User: A glutamate on one strand of my target, a bacterial UPF0033 domain-containing protein, lies between two loops of a nanobody binder.

Target: MVNLIVDAKGLACPLPIVKAKKGIDSLEAGQIMEVLTTDKGSMKDFQAWVHQTKHELIEAKEDQGVFTFTVKKRS

Starting nanobody: QVQLVESGGALVQPGGSLRLSCAASGFTVRSYLMRWYRQAPGKEREWVAGMFGSDAYTSYEDSVKGRFTISRDDARNTVYLQMNSLKPEDTAVYYCNVLKRGEYWGQGTQVTVSS

In silico complex, binder last:
Amino acid sequence: MVNLIVDAKGLACPLPIVKAKKGIDSLEAGQIMEVLTTDKGSMKDFQAWVHQTKHELIEAKEDQGVFTFTVKKRS
Amino acid sequence: QVQLVESGGALVQPGGSLRLSCAASGFTVRSYLMRWYRQAPGKEREWVAGMFGSDAYTSYEDSVKGRFTISRDDARNTVYLQMNSLKPEDTAVYYCNVLKRGEYWGQGTQVTVSS
Repeated sequence: MVNLIVDAKGLACPLPIVKAKKGIDSLEAGQIMEVLTTDKGSMKDFQAWVHQTKHELIEAKEDQGVFTFTVKKRS
Repeated sequence: QVQLVESGGALVQPGGSLRLSCAASGFTVRSYLMRWYRQAPGKEREWVAGMFGSDAYTSYEDSVKGRFTISRDDARNTVYLQMNSLKPEDTAVYYCNVLKRGEYWGQGTQVTVSS
């Protein structure tokens, strides 16, 4: 299911997006990346980033201060 | 099984107010990105507002800022959209949405703003 996990916990803007971009560039279309963050700006940043790049955000959740964004690379 | 049920849509006059509800089951609204969308006749469905996380971070589409407020009741597992200063261009079917291993949508509730 998940082809890559990117751990960006403890990192502040823009580093979570930088790591996510690097991670998804290593994937093939249809593959799935999970990104873990703790920066509260991540929700806004990841929604904007996925919209701009046309990748698919398939889950966005938060548990005890850890945000998880699951992104499917556009085919 | 994720289920979203919207309610509260009605016919209102310009300048009026309306509160929409989205009752959720199968997941906890507090833990997921919850969104309101709307679709006017002949148009694409457009994002209106979102709420995310235990801190209840909120965001709004520019045309509704200051007029619409998204909120939730964690005990009832329900998300709300308070709509004030309604305009005819707000006329649409309003949908509740969650991203939980895919998108889930409610059936929608019709809001009509007309004199």

How do the two meet?

Advisor: That is the target's Glu62. The binder's CDR1 and CDR3 loops form backbone hydrogen bonds along its strand, while CDR2 covers nearby Met43 and Phe67. Numbering is sequential along each chain, not an antibody scheme. All structures and binding changes here are computed, not measured.

User: What happens with leucine 33 to isoleucine in CDR1, plus aspartate 55 to glutamine in CDR2?

Advisor: Computed binding goes down sharply. In the baseline, Leu33 lies against the target's Met43, Gln47 and Ala60, and Asp55 forms a salt bridge with its Lys40. The new design has no reliable placement, and either edit could be responsible.

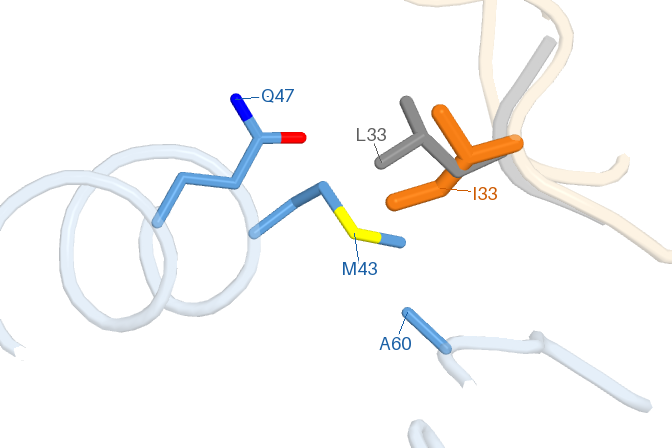
Leucine 33 to isoleucine near target Met43, Gln47 and Ala60, with the old side chain gray, the new one orange and target residues blue. Throughout, dashed lines are the polar contacts of just the one model drawn; only those that persist from model to model count as bonds in the text.

User: And phenylalanine 52 to tyrosine, in CDR2?

Advisor: Computed binding goes down a long way. Phe52 rests in a largely nonpolar patch that includes the target's Met43, Ala60, Phe67 and Phe69. Tyrosine leaves the complex uncertain, perhaps because its hydroxyl lacks room or a partner there.

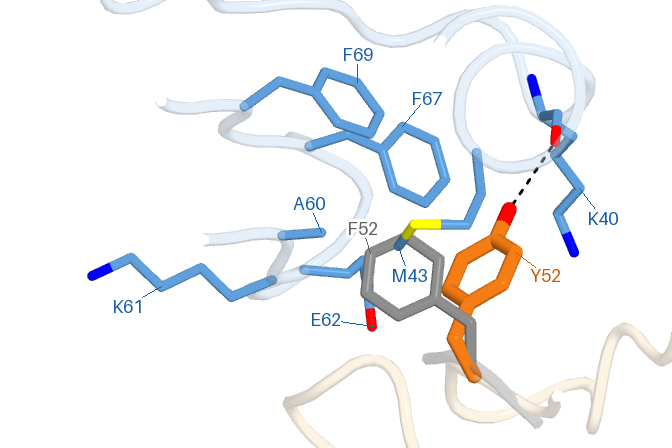
Phenylalanine 52 to tyrosine near target Met43, Phe67 and Phe69.

User: Serine 54 to lysine, in the same loop?

Advisor: Computed binding goes down. Ser54 hydrogen-bonds to the target's Glu62 through both backbone and side chain. Lysine gives no dependable pose, so a short hydroxyl may suit this spot better than a long, oppositely charged side chain.

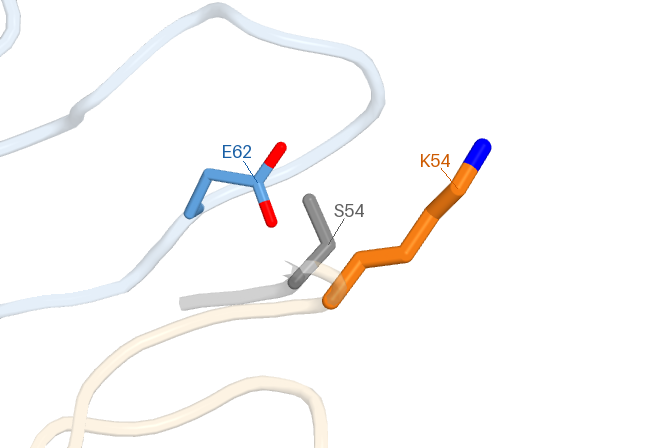
Serine 54 to lysine beside target Glu62.

User: How about phenylalanine 52 to isoleucine with threonine 58 to valine, both in CDR2?

Advisor: Computed binding goes up, making this the baseline. Ile52 gives up the target's Phe69 but keeps Met43, Ala60, Lys61, Glu62 and Phe67. Val58 grazes target Met43, where threonine had no lasting contact. Both are nonpolar, like this patch, but their contributions cannot be separated.

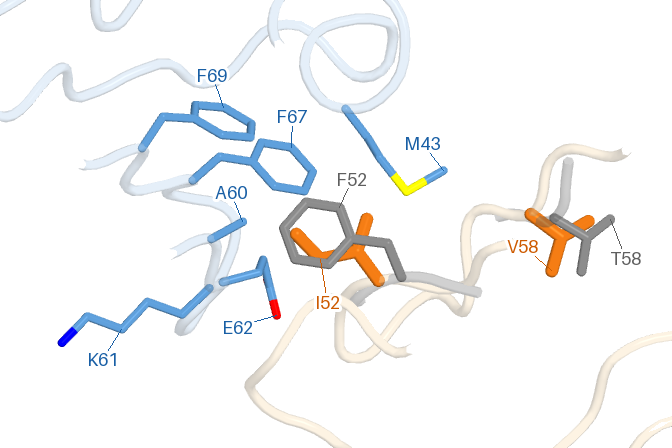
Phenylalanine 52 to isoleucine and threonine 58 to valine near target Met43 and Phe67.

User: Then isoleucine 52 to leucine?

Advisor: Computed binding holds about level, and isoleucine stays. Leucine trades the target's Ala60 for Phe69 and keeps the other contacts, suggesting that the patch accepts either aliphatic shape.

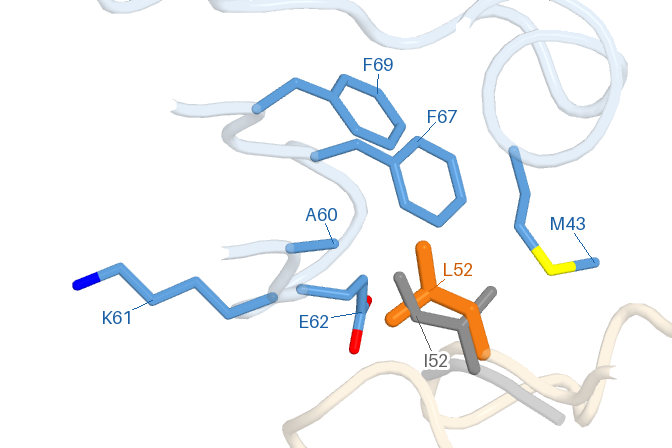
Isoleucine 52 to leucine near target Met43, Ala60 and Phe69.

User: What about leucine 33 to tyrosine with methionine 51 to valine, in CDR2?

Advisor: This pair sends computed binding down. Tyr33 keeps leucine's contacts and adds a hydrogen bond to the target's Gln47, which binder Trp47 now touches too. However, Val51 loses methionine's faint contact with target Met43, and binder Ser54 loses a hydrogen bond to Glu62. Those losses may outweigh the gains.

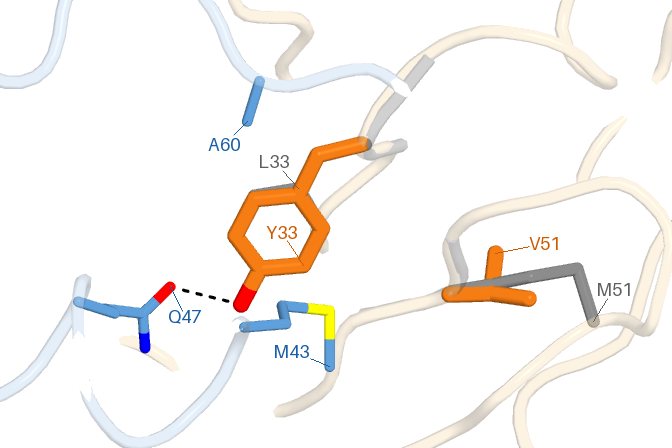
Leucine 33 to tyrosine and methionine 51 to valine near target Met43, Gln47 and Ala60.

User: Aspartate 55 to glycine?

Advisor: Computed binding goes up, and the edit joins the baseline. Asp55 had already lost its steady contact with the target, whereas the Gly55 backbone hydrogen-bonds to Glu62. Binder Ser54 gains backbone bonds with target Glu62 and Gln64, and binder Tyr57 settles against Glu62. Glycine's flexibility, or the removal of a negative charge, probably helps the loop close around that glutamate.

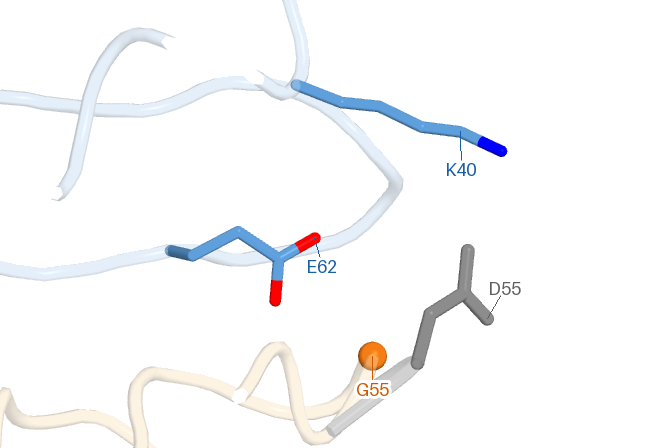
Aspartate 55 to glycine near target Lys40 and Glu62.

User: What does glycine 53 to glutamate in CDR2 do, along with leucine 99 to valine in CDR3?

Advisor: Down goes computed binding, by a wide margin. Gly53 brushes the target's Glu62, and Leu99 leans on its Leu57 and Glu59. The design cannot be placed with confidence. Charge repulsion at 53 or shorter reach at 99 might explain that.

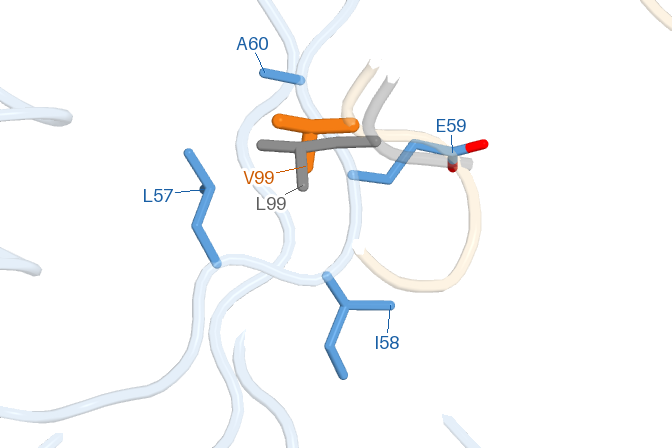
Leucine 99 to valine near target Leu57 and Glu59.

User: And leucine 99 to isoleucine alone?

Advisor: Computed binding goes down steeply. Ile99 still meets the target's Leu57 and Glu59 and even adds Ile58, so the contacts do not explain the result. Branching next to the backbone, which valine shares, may fit poorly here.

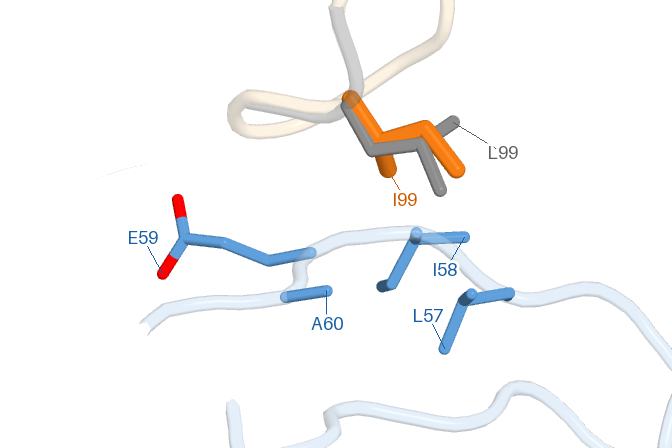
Leucine 99 to isoleucine near target Leu57, Ile58 and Glu59.

User: Methionine 51 to tryptophan with tyrosine 57 to glutamine, both in CDR2?

Advisor: With these, computed binding goes far down. Met51 only skims the target's Met43, while Tyr57 lies across its Lys40, Glu62 and Phe67. No trustworthy pose emerges, and either added bulk at 51 or the missing ring at 57 could be the cause.

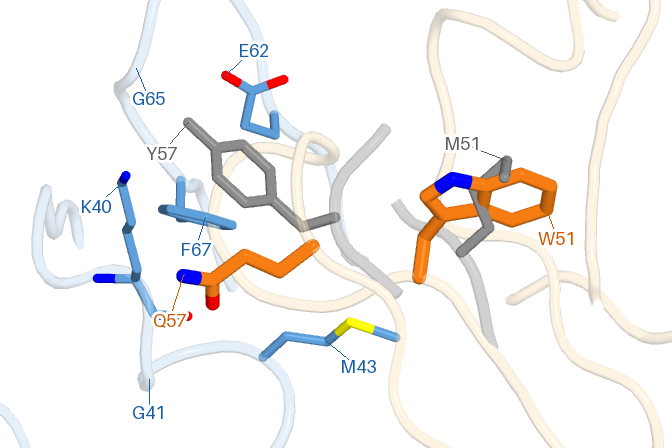
Tyrosine 57 to glutamine and methionine 51 to tryptophan, laid onto the earlier design's pose, near target Lys40, Met43, Glu62 and Phe67.

User: Tyrosine 57 to asparagine by itself?

Advisor: Computed binding goes down. The smaller Asn57 makes only glancing contact with the target's Lys40, Met43 and Phe67. Binder Ser54 and Gly55 also lose backbone bonds at target Glu62 and Gln64, suggesting that the ring steadies the loop.

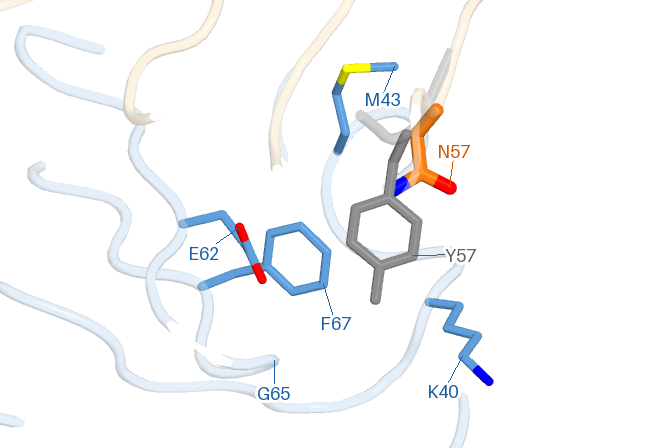
Tyrosine 57 to asparagine near target Lys40, Met43 and Phe67.

User: What about isoleucine 52 to phenylalanine with glycine 55 to glutamate?

Advisor: The design takes computed binding down heavily. Phe52 keeps isoleucine's target contacts except Ala60. Glu55 loses glycine's bond to target Glu62 and hardly reaches Lys40, while binder Ser54 and Tyr57 lose some of their hold around Glu62. An acid at 55 may unsettle the loop, though neither edit is isolated.

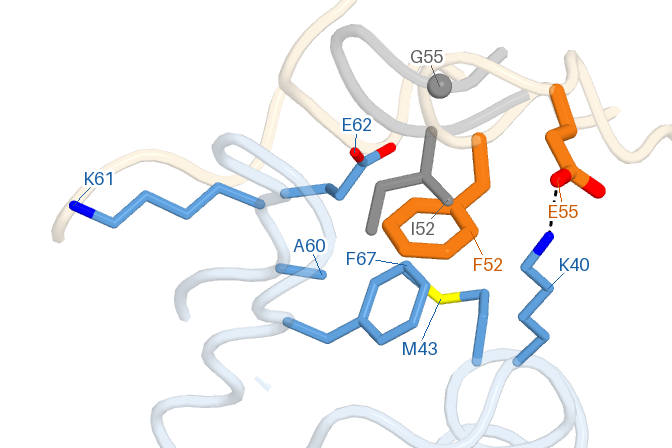
Isoleucine 52 to phenylalanine and glycine 55 to glutamate near target Lys40, Met43 and Glu62.

User: Tyrosine 57 to arginine?

Advisor: Computed binding goes down. Arg57 touches the target's Lys40 and hydrogen-bonds to its backbone, but leaves Glu62 and Phe67. Binder Ser54 loses backbone bonds with Glu62 and Gln64. Length and charge seem a poor substitute for the ring.

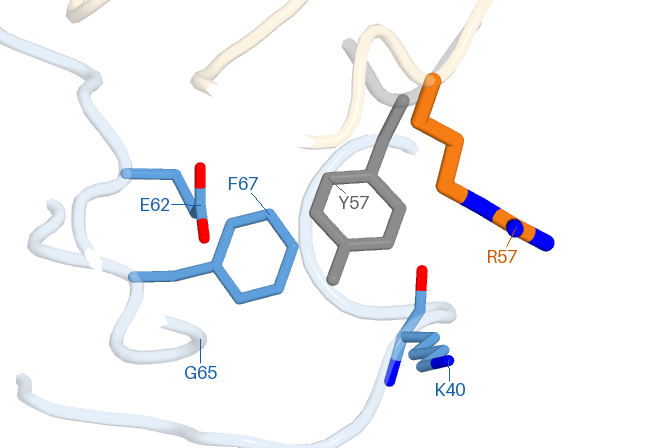
Tyrosine 57 to arginine near target Lys40, Glu62 and Phe67.

User: Isoleucine 52 to aspartate?

Advisor: Computed binding goes down drastically. Asp52 retains only the target's Met43 as a packing partner and brings negative charge close to Glu62. Binder Tyr57 gains target Met43 and Lys44, but binder Ser54 and Gly55 lose backbone bonds. Repulsion and lost nonpolar contact probably both contribute.

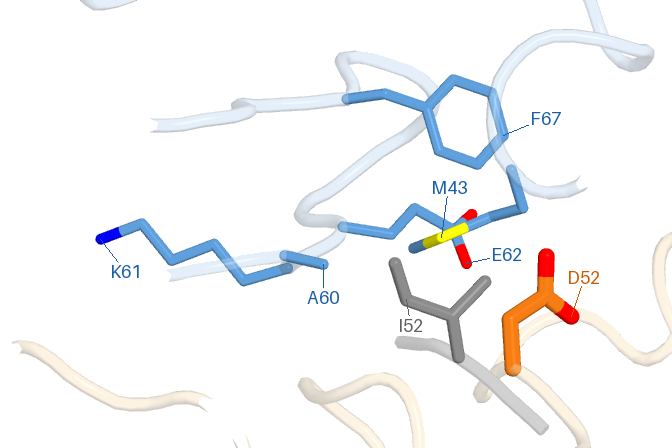
Isoleucine 52 to aspartate near target Met43, Glu62 and Phe67.

User: How about serine 31 to valine in CDR1, with lysine 100 to arginine in CDR3?

Advisor: Computed binding goes up, and both edits enter the baseline. Val31 keeps serine's backbone bond with the target's Glu62 and adds packing against Lys61 and Asp63. Binder Arg30 gains a salt bridge to that Asp63. Arg100, like lysine, just skims target Ile58 and Glu59. The new contacts point toward CDR1, but neither edit is assessed alone.

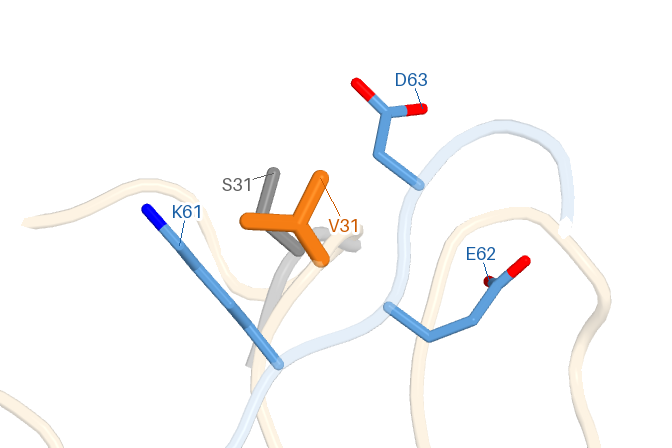
Serine 31 to valine near target Lys61, Glu62 and Asp63.

User: And valine 31 to leucine with leucine 33 to proline?

Advisor: Computed binding goes down severely. Val31 and Leu33 form backbone bonds with the target's Glu62 and Ala60 respectively, and the edited design has no credible placement. Proline lacks an amide hydrogen and could break that pairing, although the larger leucine may also matter.

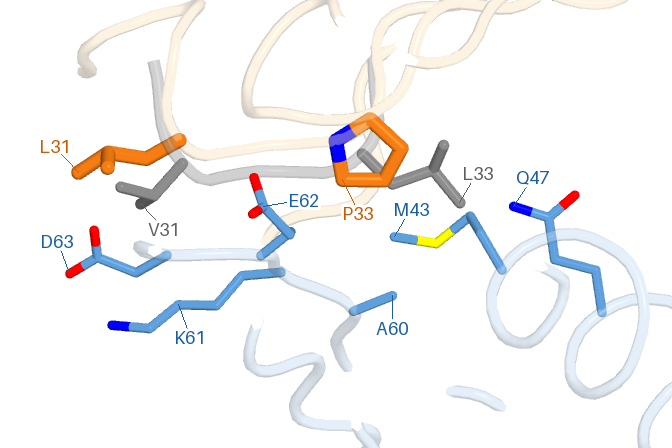
Valine 31 to leucine and leucine 33 to proline near target Ala60, Lys61, Glu62 and Asp63.

User: Which design comes out best overall?

Advisor: The one carrying serine 31 to valine, phenylalanine 52 to isoleucine, aspartate 55 to glycine, threonine 58 to valine and lysine 100 to arginine. Its computed binding is far above the start's, and its interface is confidently predicted.

Final nanobody: QVQLVESGGALVQPGGSLRLSCAASGFTVRVYLMRWYRQAPGKEREWVAGMIGSGAYVSYEDSVKGRFTISRDDARNTVYLQMNSLKPEDTAVYYCNVLRRGEYWGQGTQVTVSS

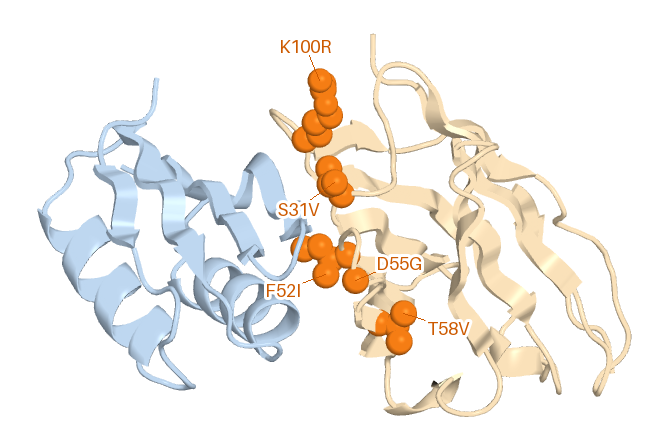
The whole final complex, with the target pale blue, the binder pale orange and side chains that differ from the start as orange spheres.

User: So what does this target want from a binder?

Advisor: The predictions favor backbone pairing along the target's strand from Ile58 to Glu62, supplied by binder Val31, Leu33, Leu99, Arg101 and Gly102. Leucine is the preferred side chain at 99, and every design that replaces it at 33 fares worse, though always alongside another edit.

Over the target's Met43 and Phe67, they favor an aliphatic isoleucine or leucine at binder position 52, with a tyrosine ring at 57. Around target Glu62, they favor a small hydroxyl at 54 and glycine at 55, whose backbones offer hydrogen bonds. Binder Val31 and Arg30 extend the modelled interface to target Asp63.

They argue against tyrosine or aspartate at 52, lysine at 54, isoleucine at 99 and losing the ring at 57. Less certainly, they also disfavor proline at 33 and acids at 53 or 55, close to the target's Glu62.